# Editing a nanobody against a transglutaminase-like peptidase

How can a binder cover nonpolar side chains while accommodating the charges and backbone groups scattered among them? That is the problem posed by this patch of helices and loops on a transglutaminase-like cysteine peptidase from Gammaproteobacteria.

Target: MEGAVNRRPWRAWLFGLLLTTLASVATASGGATVDSARMERAMVADFGEAGLFMLQRWLDFVESARSLSEQEQLTAVNDFFNTYIEWVEDIVLWGEEDYWSTPMETLGMAAGDCEDYSIAKYMTLRLLGVPNERLRLIYVNAQYRGASVAHMVLGYYPSPTAVPQILDNINPTIVPANQRTDLRPVFSFNDRGLWVGNSAAPAAEPTARLSRWGDVLQRMQQEGFQF

Starting nanobody: QVQLVESGGGLVQAGDSLRLACAASGITSSLQIMGWFRQAPGKEREYIARILVPSGKAYYADSVKGRYTISRDNAKNTAYLQMNSLKPEDTANYYCAAVFLTVTEDRVKRSNYWGQGTQVTVSS

Here is the predicted structure of the unmutated complex.
């Protein structure tokens, strides 16, 4: 406490300290943090004021969700992206084969495909303090409208061998993977590991096998993520 | 009401260059993306290129990378597609598209607009 050095009401000093603490809390939990000022500048530069509005909504959402239980955070994060991001397969057709967006890019576009939703949900839960070890992005073959299609979902694993709960943009209900018989896992990954099939142990470093994942992680760091 | 008007199409020979323009008018919200698509007879519409209007960052389909350049002039709300080293396979109707974002009380709404197209024919 610096109370001996100034005559300001201690509430004004604690308010200044609280702003510093809020910035730290906004960026510190779960081993992932975000420099929100840096990300706001990058968003304005790339996507303008409409993108900034989406980013600020997301930052406000993250702060409001910190008080939720971990299970409630899964639902809130799944619902946030499924509500505010438009699912467009045209994103793949608009650009690059299987371009993987950062959360900032997804918010700035106000749209994404299955990879973009899953990556954004993953990083948002990391910011909320969900440990990396409980989260994997799961590449699947999905049965959708009578066809087998490549798809990506987010898996929440309460322990390494648990049946994960599935966060999905196509089926918005969070259920255990054993109730998602329409999904066949191919591989999964997070910041630290790459798993093949349903294996409990990682097979490889994810960035060594998935150059898009390495690229997305690098772009996230340039935008202000640290993890 | 937003309108997109393409221009610059025509008949050219293989190896030639052509520059398409797409002017957006009637703008009442944030113009976020402009892009180009093409459709050859009997084929599905194919993505060509897009540009983020605020930053000028450009993205290209592999089929045209290195031959086409997308640019924009924000003062004119116009996107350009410079097409070089044209091939007969580039023959198509070329469509401009734009994405607008409208900020409302509690969300951002996307609106997509398409031009009527401009024909490009590349003879061998």
């Amino acid at each position: 406490m610096e109370g001996a050095v100034n005559r300001r009401p201690w509430r004004a000093w604690l308010f200044g300290l609280l702003l510093t603490t809020l910035a730290s809390v906004a960026t510190a939990s779960g081993g992932a943090t975000v420099d929100s000022a840096r990300m706001e500048r990058a968003m304005v530069a790339d996507f303008g004021e409409a993108g900034l509005f989406m980013l600020q909504r997301w930052l406000d959402f993250v702060e409001s969700a910190r008080s939720l239980s971990e299970q409630e955070q899964l639902t809130a994060v799944n619902d946030f992206f499924n509500t505010y991001i438009e699912w467009v397969e045209d994103i793949v057709l608009w650009g690059e084969e299987d371009y993987w967006s950062t959360p900032m890019e997804t918010l700035g576009m106000a749209a994404g495909d299955c990879e973009d939703y899953s990556i954004a949900k993953y990083m948002t839960l990391r910011l909320l303090g969900v440990p990396n070890e409980r989260l994997r992005l799961i590449y699947v073959n999905a049965q959708y409208r009578g066809a087998s299609v490549a798809h990506m979902v987010l898996g929440y694993y309460p322990s390494p061998t648990a049946v994960p709960q599935i966060l999905d943009n196509i089926n918005p209900t969070i259920v255990p993977a054993n109730q998602r018989t329409d999904l066949r896992p191919v591989f999964s990954f997070n910041d630290r590991g790459l798993w093949v099939g349903n294996s409990a142990a990682p097979a490889a470093e994810p960035t060594a096998r998935l150059s898009r994942w390495g690229d997305v992680l690098q772009r996230m760091q340039q935008e202000g993520f640290q993890f | 009401q937003v309108q997109l008007v393409e221009s610059g199409g025509g008949l050219v020979q293989a190896g030639d260059s052509l520059r398409l323009a797409c002017a957006a008018s009637g703008i009442t919200s944030s113009l976020q993306i402009m892009g180009w698509f093409r459709q050859a007879p009997g084929k599905e519409r194919e993505y060509i290129a897009r540009i983020l209007v605020p930053s000028g960052k450009a993205y290209y389909a592999d089929s045209v990378k290195g031959r086409y350049t997308i640019s924009r002039d924000n003062a004119k709300n116009t996107a350009y597609l410079q097409m070089n080293s044209l091939k007969p396979e580039d023959t198509a109707n070329y469509y401009c598209a734009a994405v607008f974002l409208t900020v409302t009380e509690d969300r951002v709404k996307r609106s997509n607009y398409w031009g009527q197209g401009t024909q490009v024919t590349v003879s061998s």

Every structure and outcome here is computed, not measured. Numbering is sequential along each chain, without an antibody scheme. Each trial edits the working design, the best binder so far.

## S to G at position 55

Q: In the binder's CDR2, S55 rests against target D46. Does glycine give a stronger predicted binder, a weaker one, or no change?

A: Stronger, and the edit is kept. G55 only grazes target A45 and D46, and binder P54 loses its D46 contact. The contacts do not explain the gain; glycine may ease the loop's turn.

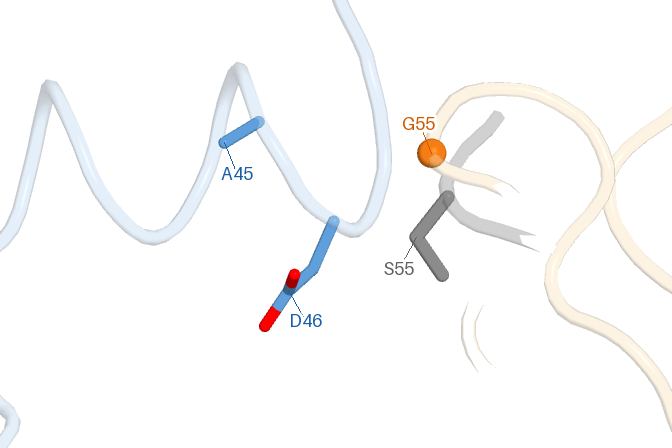
S to G at position 55, with the old residue gray, the new one orange, and target A45 and D46 blue. These views use one predicted model apiece and draw its polar contacts as dashes; a bond that most other predictions lack is treated as absent in the text.

## R to W at position 110

Q: R110 in CDR3 lies against target A111. Would tryptophan be a step backward?

A: Yes, predicted binding worsens, so arginine stays. W110 touches target E86, V88 and A111, while binder R107 leaves target Y84. A flexible cation may suit the neighborhood of acidic E86 better than a rigid ring.

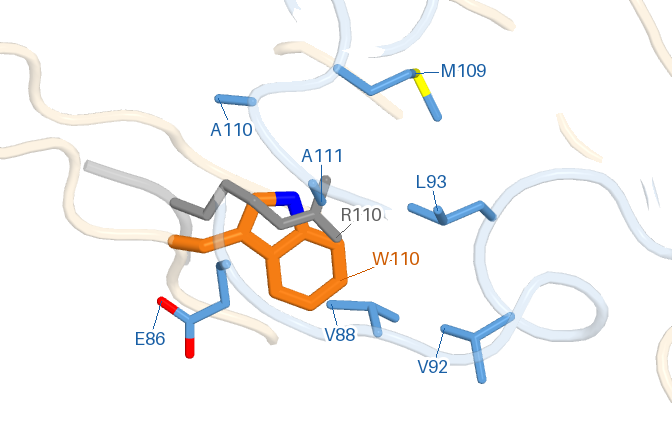
R to W at position 110, with target E86, V88 and A111.

## E to A at position 105, V to I at position 108

Q: In CDR3, E105 skims target F53 and R57, and V108 nestles against target F53, M54 and A110. How does this variant stack up against the working design?

A: Roughly level in predicted binding, so neither edit is kept. The A105 backbone hydrogen-bonds to target R57, while binder D106 loses that bond. I108 meets target M54, R57 and Y84. These exchanges may cancel out.

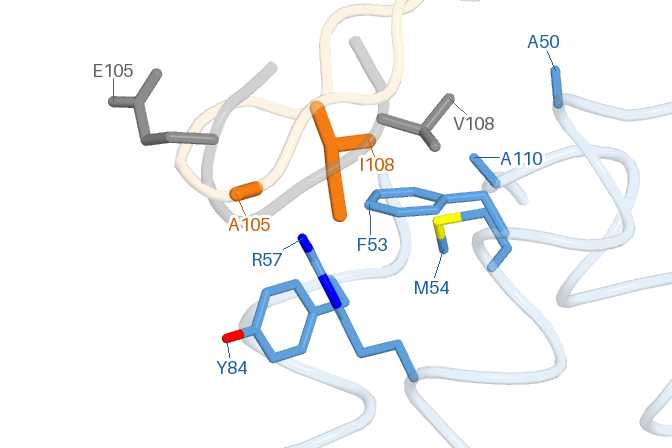
E to A at position 105 and V to I at position 108, with target F53, M54, R57 and Y84.

## G to D at position 55, R to G at position 107

Q: Binder G55 brushes target A45 and D46, and R107 in CDR3 leans on target Y84. Is this variant likely to gain or lose affinity?

A: It is predicted to lose a great deal, and both edits are dropped. No reliable bound arrangement emerges. Repulsion from target D46 or a loosened CDR3 could contribute, but the edits cannot be separated.

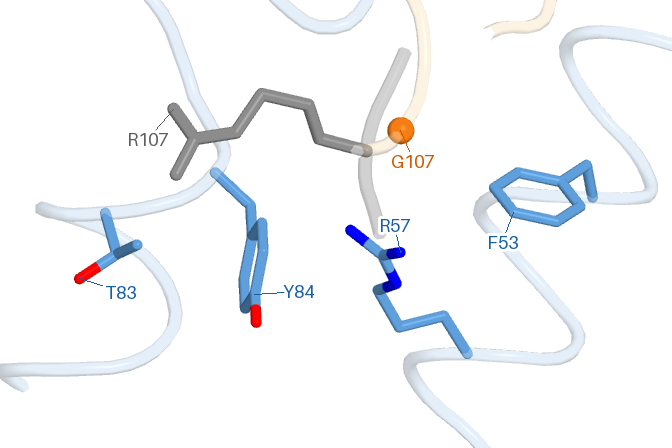
R to G at position 107, with target T83 and Y84.

## A to F at position 97

Q: A97, at the base of CDR3, has no lasting target contact. Would phenylalanine help or hurt?

A: It hurts predicted binding, so alanine stays. F97 finds no steady partner either, and binder R107 loses target Y84. The contacts leave the cause unclear, though the ring may crowd the loop's base.

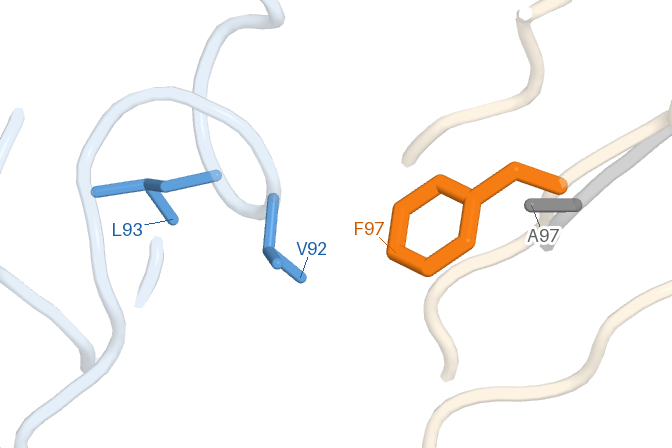
A to F at position 97, with target V92 and L93.

## P to A at position 54

Q: P54 in CDR2 sits against target F47 and G48. Where does alanine belong: stronger binder, weaker binder, or no change?

A: Weaker, by prediction, and proline remains. A54 keeps F47 but loses G48. Despite new contacts elsewhere, the loop probably misses proline's shape and rigidity.

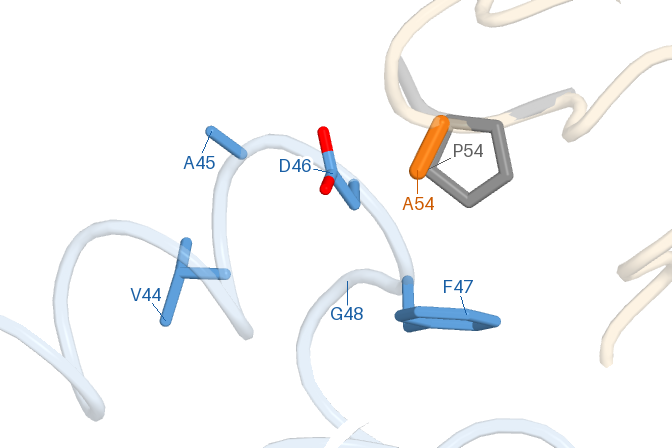
P to A at position 54, with target F47 and G48.

## N to E at position 112

Q: N112 in CDR3 makes no consistent contact with the target. Would glutamate set the binder back?

A: No, it is a predicted step forward and joins the working design. E112 lies against target V92, though also near the like charge of target D90. The added packing may outweigh the repulsion, but this explanation is uncertain.

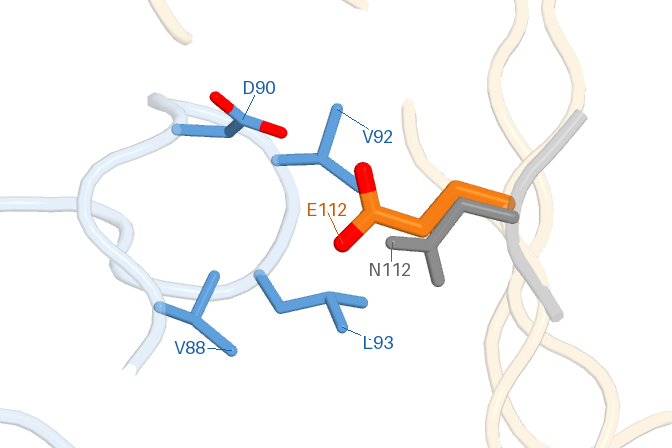
N to E at position 112, with target D90 and V92.

## P to S at position 54

Q: Binder P54 still covers target F47 and G48. How does serine compare with the working design?

A: It falls behind in predicted binding and is discarded. S54 trades the packing for a hydrogen bond to the G48 backbone. As with alanine, losing the ring seems to cost more than the new contacts repay.

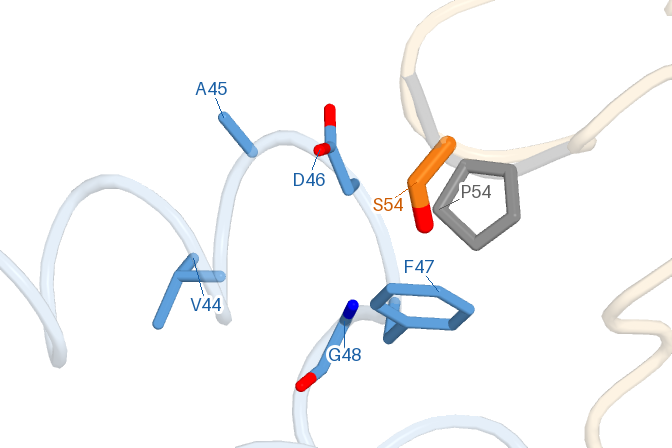
P to S at position 54, with target F47 and G48.

## Q to E at position 32, V to L at position 103

Q: Q32 in CDR1 hydrogen-bonds to the backbone of target F47, and V103 in CDR3 touches target A50 and F53. Is affinity likely to rise or fall?

A: It is expected to fall, so neither edit stays. L103 keeps both partners, E32 only skims target F47 and A50, and binder V108 loses target A110. Glutamate lacks glutamine's hydrogen-bond donor, a plausible cause, but leucine may share the blame.

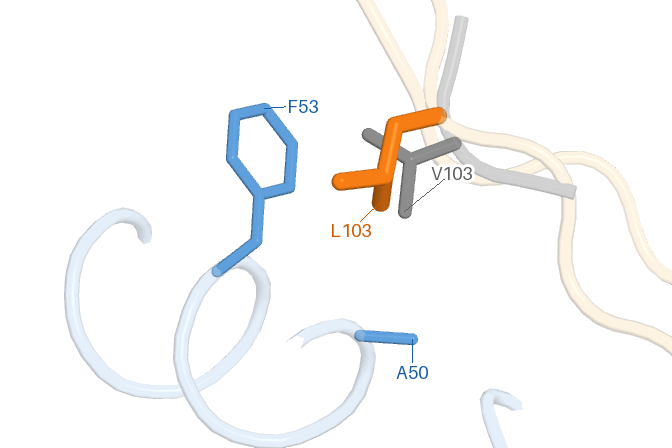
V to L at position 103, with target A50 and F53.

## I to L at position 33, R to N at position 50

Q: I33 in CDR1 contacts target M109, while R50 in CDR2 only brushes target L93, W94, G95 and Y99. Would these edits help or hurt?

A: They help predicted binding, and both carry forward. L33 reaches target V92 and L93 as well as M109. N50 rests on L93 and hydrogen-bonds to the V92 and L93 backbone. Binder Q32 adds a bond to target G108. The pair appears to fit this surface more closely, though neither edit can be credited alone.

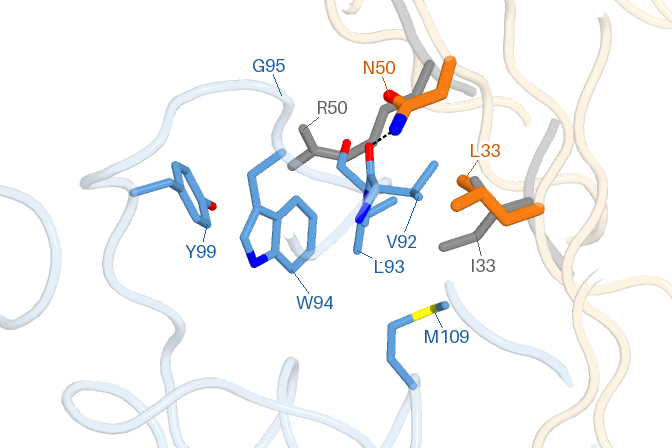
I to L at position 33 and R to N at position 50, with target V92, L93 and M109.

## V to A at position 108

Q: Binder V108 fits against target F53, M54 and A110. Sort the alanine variant: stronger, weaker, or unchanged?

A: Far weaker in the prediction, so valine stays. A108 reaches only M54, and binder Q32 and D106 lose hydrogen bonds to target G108 and R57, respectively. Alanine probably leaves a nonpolar hollow underfilled.

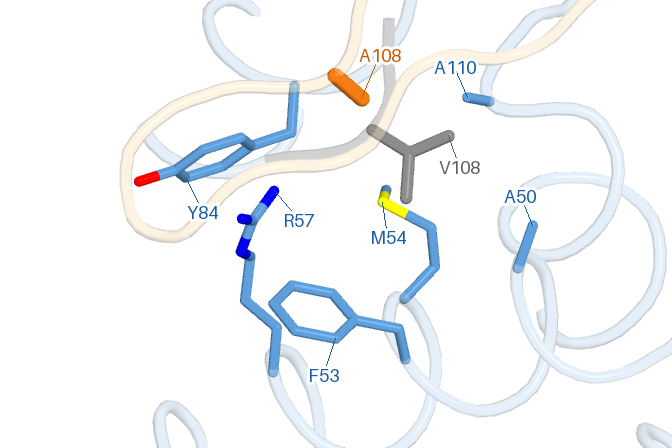
V to A at position 108, with target F53, M54 and A110.

## V to I at position 103

Q: Binder V103 lies on target A50 and F53. Would isoleucine be a step backward?

A: No, the prediction is more like standing still, and valine is retained. I103 touches the same residues, suggesting that the extra carbon fits but adds little.

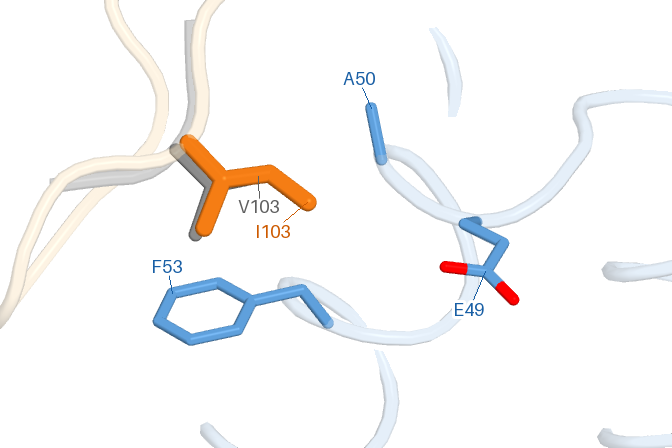
V to I at position 103, with target A50 and F53.

## Y to E at position 59, V to A at position 108

Q: Y59 in CDR2 leans on target W94, and binder V108 on target F53, M54 and A110. Where does this variant stand against the working design?

A: Far behind in predicted binding, and both edits are dropped. E59 gives up W94 and sits near acidic target E96, while A108 again holds only M54. The alanine alone causes a large loss, so any cost from glutamate is unresolved.

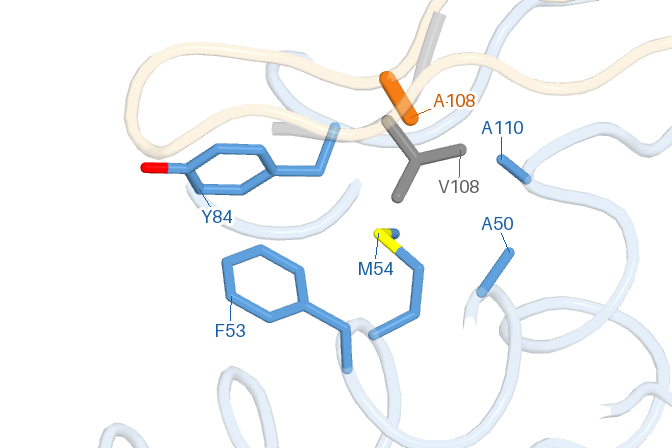
V to A at position 108, with target F53, M54 and A110.

## V to P at position 99, R to Y at position 110

Q: In CDR3, V99 touches target M109, and R110 now lies along target E86 and V88. Should we expect affinity to be gained or lost?

A: A large loss is predicted, so the working design stands. P99 shifts to target L93, Y110 keeps arginine's partners, and binder L101 and V103 both leave target A50. Proline may distort CDR3, and the lost charge may matter too; their shares are unknown.

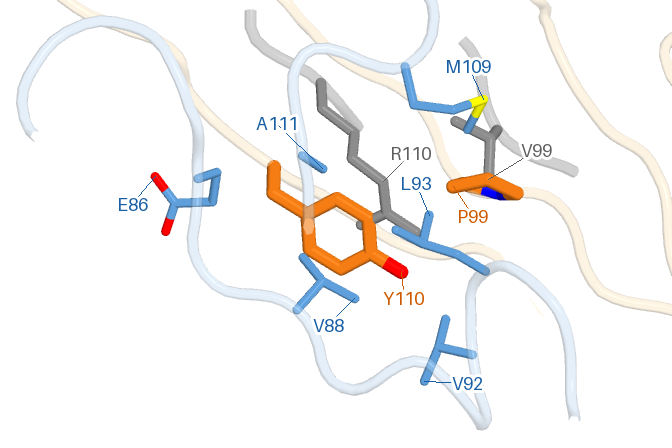
V to P at position 99 and R to Y at position 110, with target E86, V88, L93 and M109.

## T to R at position 104

Q: T104 in CDR3 just grazes target F53. Would arginine help or hurt the interaction?

A: Neither, really, as modelled, and threonine stays. R104 has no steady partner and probably faces solvent. Binder R107 loses its hydrogen bond to target T83 at no evident cost.

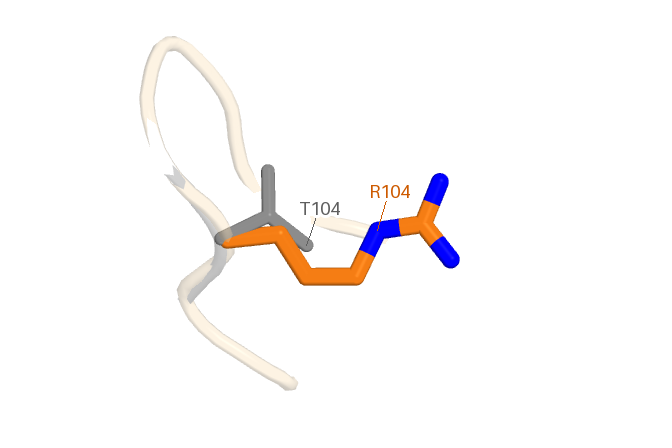
T to R at position 104, with no target residue near enough to draw.

## What this target wants from a binder

The best design combines I to L at position 33, R to N at position 50, S to G at position 55 and N to E at position 112. It is predicted to bind far better than the start, with a confidently modelled interface.

Final design: QVQLVESGGGLVQAGDSLRLACAASGITSSLQLMGWFRQAPGKEREYIANILVPGGKAYYADSVKGRYTISRDNAKNTAYLQMNSLKPEDTANYYCAAVFLTVTEDRVKRSEYWGQGTQVTVSS

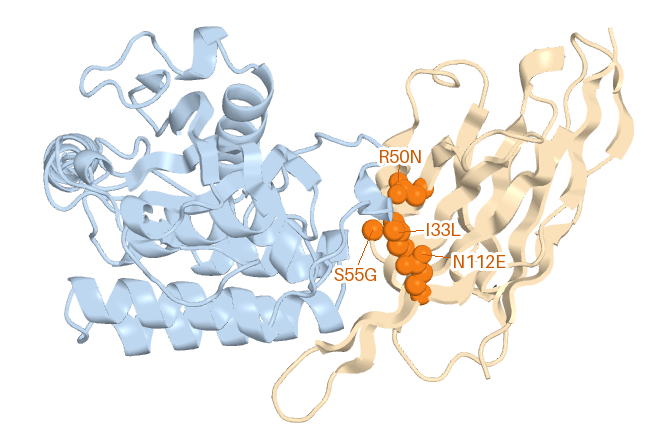
The final complex, with the target pale blue, the binder pale orange and the changed side chains as orange spheres.

The predictions favor a branched nonpolar side chain at binder position 108, against target F53, M54 and A110, and proline at 54, against target F47 and G48. Leucine at 33 and asparagine at 50 are favored as a pair, covering target V92 and L93 and bonding to their backbone. Glycine suits binder position 55 and glutamate suits 112, for less clear reasons. Binder position 103 accepts valine or isoleucine, and 104 tolerates arginine.

On the binder, the predictions disfavor alanine at 108, alanine or serine at 54, phenylalanine at 97 and tryptophan at 110. Binder Q32, Y59, V99 and R107 also touch the target and seem worth keeping, although each is changed only alongside another edit.